Scientist: The target is a bacterial BolA family transcriptional regulator: MSLQEERIIQIRRRLTEVFCPESLTVLDESDHHIDHVNTTKGEKGHFFVCIVAKAFENKNLVDCHRMVYSALCDFMKSDIHALRIQAKSS

The starting binder is a 92-residue minibinder: SETEEERKRRLMREFKEEVKAILRNLRARVKERDDKEDVEFVIGKLKNAADVRDKDKLREFIELVDALADLMSKKDREAIKARLRKMIGALD

Predicted complex (target, then binder):
């Protein structure tokens, strides 16, 4: 299992715990071959999250993005370089 | 004389700085703390997107600018989006 696959599993677990989503997709979006980021430290990935949850009801788009980034704040420090988000209410 | 690649890089920097200036001015004008925090959040996303030169992050940023529509003039919103689209085009 690659580092990116382990990260996806962990990200999915965290978002499931926080939002109990009706729909959740987490994809690796690293187009430039993750292999040039094979150092012992500091490497991060590109991810896409599409999430549908009741928690986003009556939230503006900035709030939805903030909520997802807040849930993933640990990952933003060590694992996520760029995160593209589509968040919708149920 | 400037190469095409050098010209594209210069334009990317200029567009980014123009967008940042508009958003910083907006942050200074908004009254509510929560609104200031929303604008600051979007500024942070711009720095991240432009630094990675990632078209998908720039497209996401356009959506975030639309989320600030109630806080900014239509003129500023369209100016930001036009520059962001030019940045995306420069990555092709």
């Amino acid at each position: 299992m690659s580092l990116q696959e382990e990260r996806i599993i962990q990200i999915r677990r965290r978002l499931t715990e926080v939002f109990c989503p009706e729909s959740l997709t987490v994809l690796d979006e690293s187009d430039h071959h993750i292999d040039h980021v094979n150092t012992t430290k500091g490497e991060k990935g590109h991810f896409f999250v599409c999430i549908v949850a009741k928690a986003f009801e009556n939230k503006n788009l900035v709030d939805c993005h903030r909520m997802v980034y807040s849930a993933l704040c640990d990952f933003m420090k060590s694992d996520i370089h760029a995160l593209r988000i589509q968040a919708k209410s149920s | 004389s400037e190469t095409e690649e050098e010209r594209k890089r210069r334009l990317m920097r200029e567009f980014k700085e123009e967008v940042k200036a508009i958003l910083r001015n907006l942050r200074a004008r908004v009254k509510e703390r929560d609104d200031k925090e929303d604008v600051e959040f979007v500024i942070g996303k711009l720095k991240n997107a432009a630094d990675v030169r990632d078209k998908d992050k720039l497209r996401e940023f356009i959506e975030l600018v639309d989320a600030l529509a109630d806080l900014m003039s239509k003129k500023d919103r369209e100016a930001i989006k036009a520059r962001l689209r030019k940045m995306i085009g420069a990555l092709d």

What does the site look like?

Colleague: It includes a target helix bearing L61, V62, D63, H65, R66 and Y69, a strand running from A82 to I85, and nearby H33 and H46. All structures and binding effects here are computed predictions, not measurements. We compare each variant with the parent sequence, the best design so far, which initially has no reliable placement on the target.

Scientist: Suppose someone swaps in F41→L, in binder helix 2. Would that be an upgrade for binding?

Colleague: No, a predicted downgrade. Leucine keeps the position hydrophobic but removes its ring. Neither version docks convincingly, so contacts cannot explain the result.

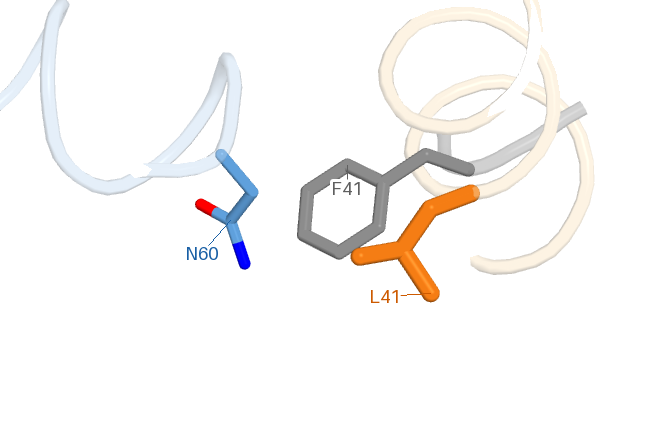
F41→L near target N60, with the old binder overlaid on the new pose, the old side chain gray, the new one orange and target residues blue. Each close-up shows one of several predicted models, with close polar atoms joined by dashes; a bond that most other predictions lack is treated as absent in the text.

Scientist: What verdict would you give L64→Q, in binder helix 3?

Colleague: Unfavourable; predicted binding goes down. A polar amide replaces a hydrophobic side chain, but again there is no trustworthy pose to interpret.

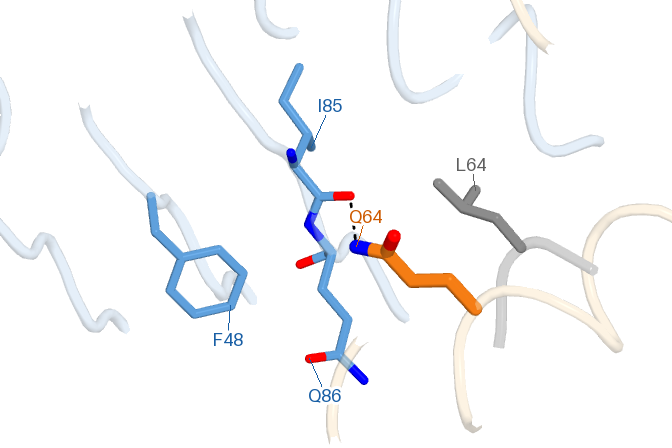
L64→Q near target F48, I85 and Q86, with the old binder overlaid on the new pose.

Scientist: Does K45→R, in helix 2, outperform the parent sequence?

Colleague: It does, by a wide predicted margin. The binder now has a credible pose, with its R45 lying against target Y69 and hydrogen-bonding to it. Arginine's flat guanidinium group probably combines these roles better than lysine's amine. R45 carries forward.

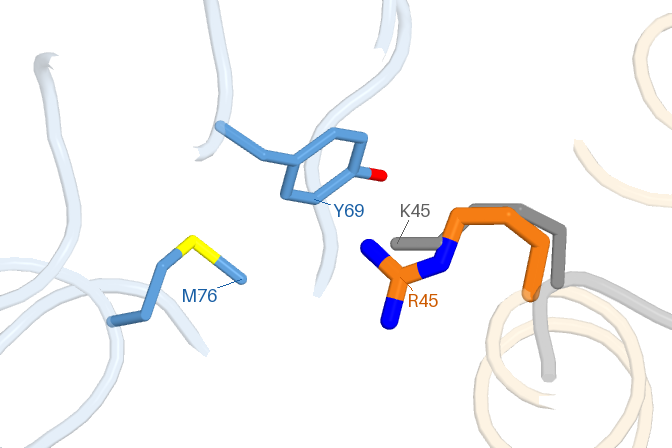
K45→R with target Y69 and M76.

Scientist: Is binding preserved with K57→Y, in helix 3?

Colleague: Preserved and greatly improved, in the prediction. Lysine hydrogen-bonds to target Y69 and the L83 backbone while resting against L83 and R84. Tyrosine gives up those bonds but covers target A82, L83 and R84, suggesting that a broad ring suits this strand better. Y57 joins the parent sequence.

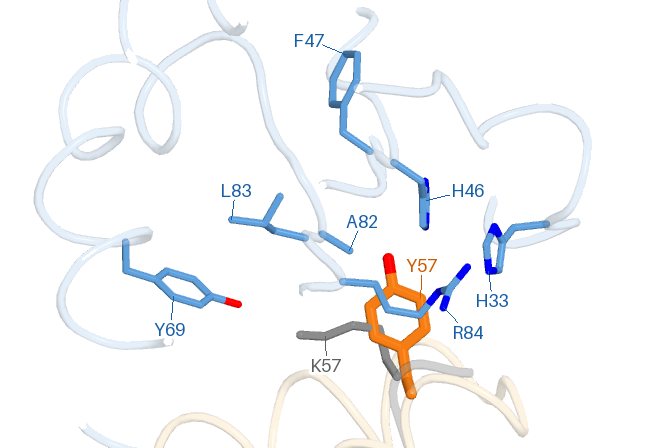
K57→Y with target Y69, A82, L83 and R84.

Scientist: Would swapping in E60→P, in helix 3, be an upgrade?

Colleague: No, a large predicted downgrade. Glutamate lies against target H65 and R84 and hydrogen-bonds to the I85 backbone; proline makes no lasting contact and may distort the helix. Binder Y57 gains contacts with target E29 and H33, but binder D56 loses target R84.

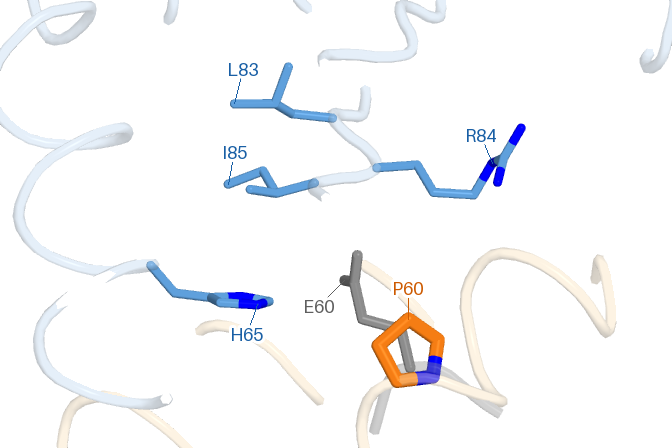
E60→P with target H65, R84 and I85.

Scientist: What is your verdict on E63→V, in helix 3?

Colleague: Unfavourable; modelled binding falls. Valine sits against target L61, which glutamate only grazes, and binder Y57 gains target H33. However, binder L64 loses target V62, so the new packing may come at the expense of a more useful contact.

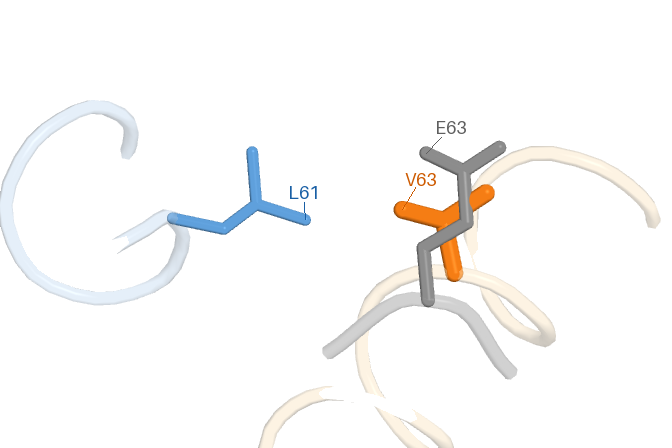
E63→V with target L61.

Scientist: Is it correct to say that Y57→W outperforms the parent sequence?

Colleague: No, it is predicted to underperform badly. Tyrosine's packing along target A82 to R84 disappears, and tryptophan finds no stable partner, although binder R53 picks up target D35. The double ring may be too bulky here.

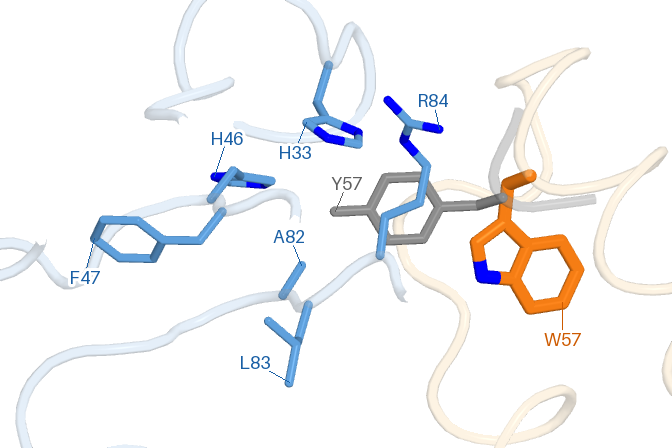
Y57→W with target H33, A82, L83 and R84.

Scientist: Is binding preserved with L64→E?

Colleague: No, predicted binding is sharply reduced. Leucine nestles against target L61, V62 and H65, whereas glutamate offers only a hydrogen bond to H65. A backbone hydrogen bond between binder E37 and target R66 also goes. This largely hydrophobic patch probably accommodates a charge poorly.

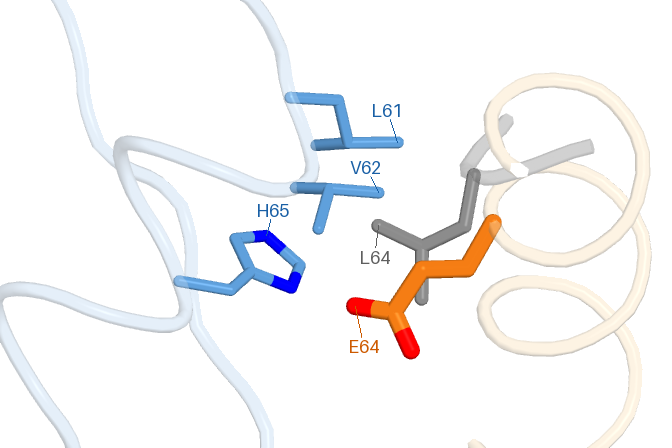
L64→E with target L61, V62 and H65.

Scientist: Suppose the mutation is L64→A. Is that an upgrade?

Colleague: No, a steep computed downgrade. Without leucine's reach to target L61, V62 and H65, the binder has no dependable pose. Together with glutamine and glutamate, alanine suggests that this position needs both bulk and hydrophobicity.

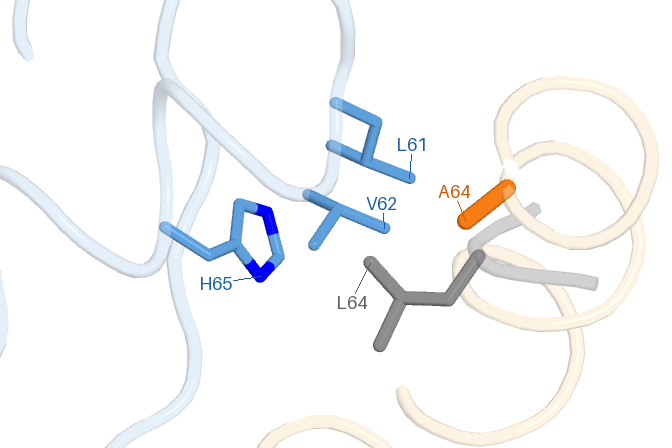
L64→A with target L61, V62 and H65.

Scientist: How would you judge F41→M?

Colleague: Very unfavourable; predicted binding drops a long way. In the current parent sequence, phenylalanine spans target V62, H65, R66 and Y69. With methionine, the placement becomes uncertain. Since leucine also fares worse, the flat aromatic ring probably matters beyond its hydrophobicity.

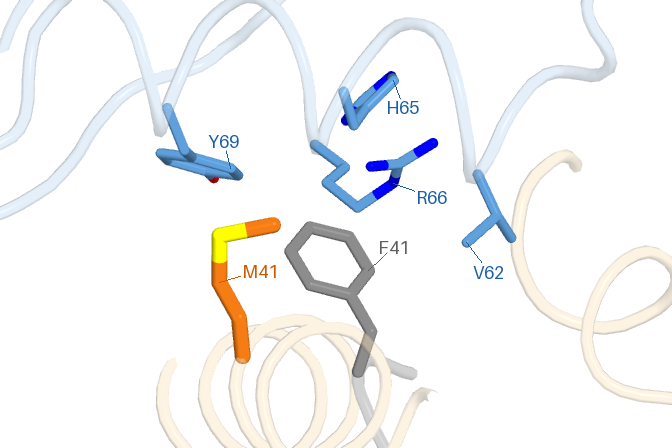
F41→M with target V62, H65, R66 and Y69.

Scientist: Does E60→L beat the parent sequence?

Colleague: No, it falls far short in the prediction. Leucine retains the packing against target H65 and R84 but cannot hydrogen-bond to the I85 backbone, and binder D56 again loses target R84. Proline shares both losses, suggesting that glutamate's bond helps position this helix.

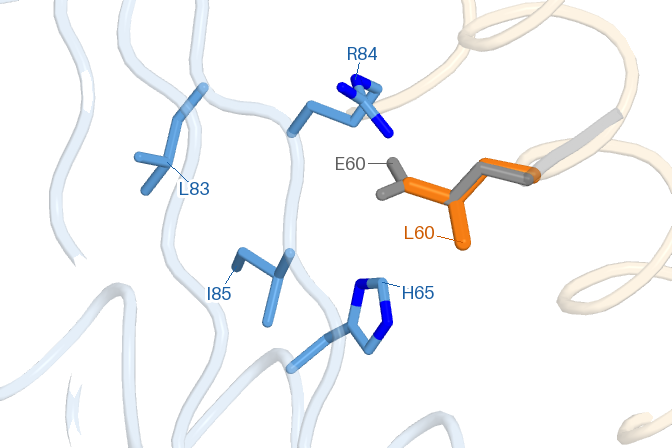
E60→L with target H65, R84 and I85.

Scientist: Is binding maintained with Y57→A?

Colleague: No, it is expected to be much weaker. Alanine merely brushes target R84, where tyrosine covers A82 through R84. Tyrosine seems to offer a fit that lysine, tryptophan and alanine all miss.

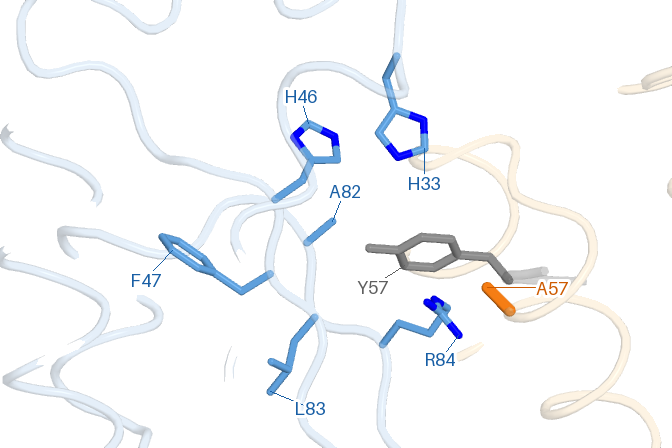
Y57→A with target A82, L83 and R84.

Scientist: Would D38→S, in helix 2, be an upgrade?

Colleague: Yes, a predicted upgrade. Aspartate touches target V62 and forms a salt bridge with R66, but sits near the target's negatively charged D63. Serine hydrogen-bonds to R66 instead. Binder D34 and E37 now form salt bridges with that arginine, while the E37 backbone bond disappears. Less repulsion at position 38 and the new pairings may explain the gain, although binder D34 now approaches target D63 itself. S38 is kept.

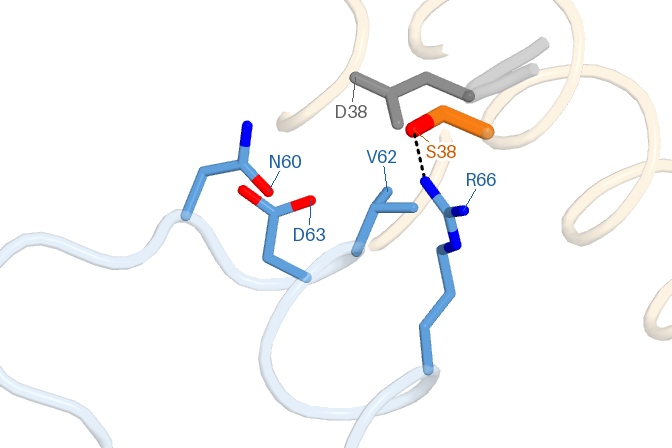
D38→S with target V62, D63 and R66.

Scientist: What verdict does R45→V get?

Colleague: Unfavourable; computed binding declines. Arginine at this stage rests on target Y69 and hydrogen-bonds to H65, Y69 and the L83 backbone. Valine scarcely reaches Y69. Binder E60 gains a hydrogen bond to target H65, apparently too little to replace arginine's link between helix and strand.

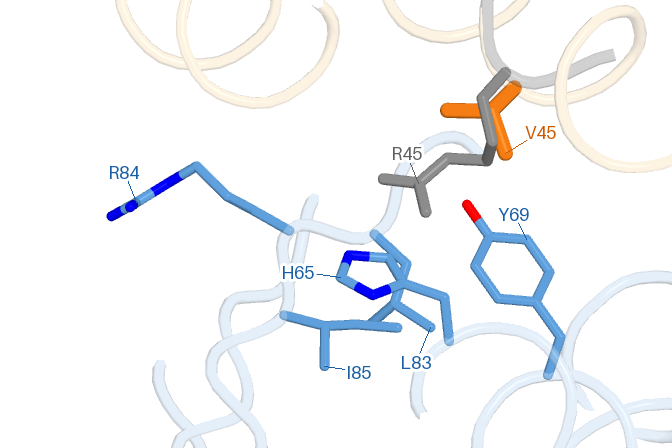
R45→V with target H65, Y69 and L83.

Scientist: Is it fair to say that E63→D outperforms the parent sequence?

Colleague: No, predicted performance is on par. Both acids only skim target L61, so shortening the side chain changes little at the interface. The parent sequence keeps E63.

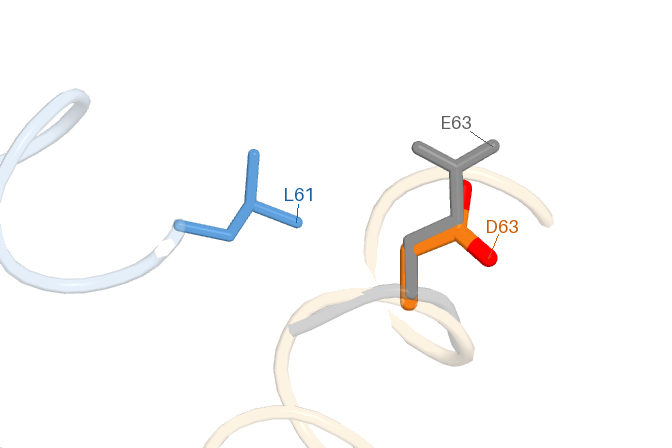
E63→D with target L61.

Scientist: Is binding preserved when R45→F in helix 2 is paired with D56→E in helix 3?

Colleague: No, modelled binding is greatly reduced. Phenylalanine presses against target H65 and Y69 but lacks arginine's hydrogen bonds, while binder E60 again bonds to H65. Either acid at binder position 56 contacts target R84. Losing arginine's bonds is a plausible cause, as with valine, but the mutations' effects cannot be separated.

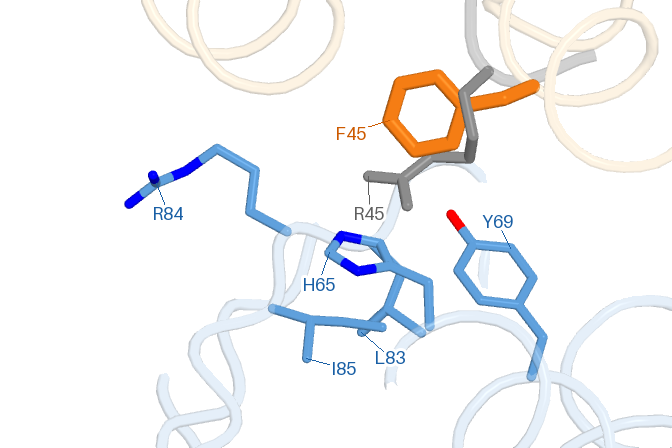
R45→F with target H65, Y69 and L83.

Scientist: Suppose someone combines L11→I in helix 1 with N48→M in helix 2. Would that be an upgrade?

Colleague: Yes, a predicted upgrade, and both carry forward. Neither residue at binder position 11 has a persistent target contact. At 48, asparagine hardly meets target Y69, whereas methionine settles against Y69 and A82. Its longer, nonpolar side chain may fill the space between them, though neither mutation appears alone to establish the credit.

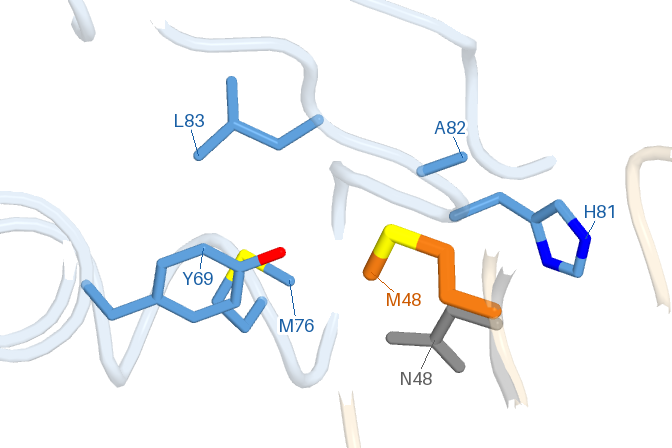
N48→M with target Y69, M76 and A82.

Scientist: Which design comes out best overall?

Colleague: The one carrying L11→I, D38→S, K45→R, N48→M and K57→Y, which has a confidently modelled interface and is predicted to bind far better than the start. Its sequence is: SETEEERKRRIMREFKEEVKAILRNLRARVKERDDKESVEFVIGRLKMAADVRDKDYLREFIELVDALADLMSKKDREAIKARLRKMIGALD

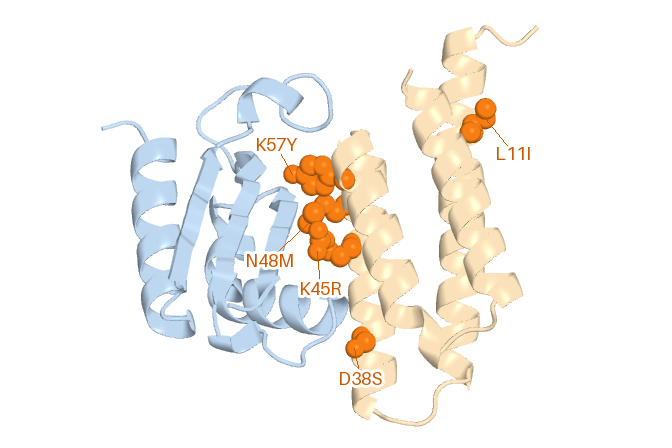
The final complex, with the target pale blue, the binder pale orange and side chains that differ from the start as orange spheres.

Scientist: So what does this target want from a binder?

Colleague: The predictions favor two helices combining fitted packing with hydrogen bonds to the target's strand backbone. On binder helix 2, that means aromatic F41 against the target helix, and R45 linking target H65, Y69 and L83. Small, neutral S38 suits the spot near target D63, with binder D34 and E37 pairing with target R66. Nonpolar M48 may add useful packing.

On binder helix 3, they favor Y57 along target A82 to R84, E60 reaching the target's I85 backbone, and bulky, hydrophobic L64 against target L61, V62 and H65.

They argue against removing the binder's ring at 41, shrinking or enlarging the ring at 57, trading the hydrogen bonds at 45 or 60 for nonpolar side chains, placing valine at 63, or making 64 small or polar.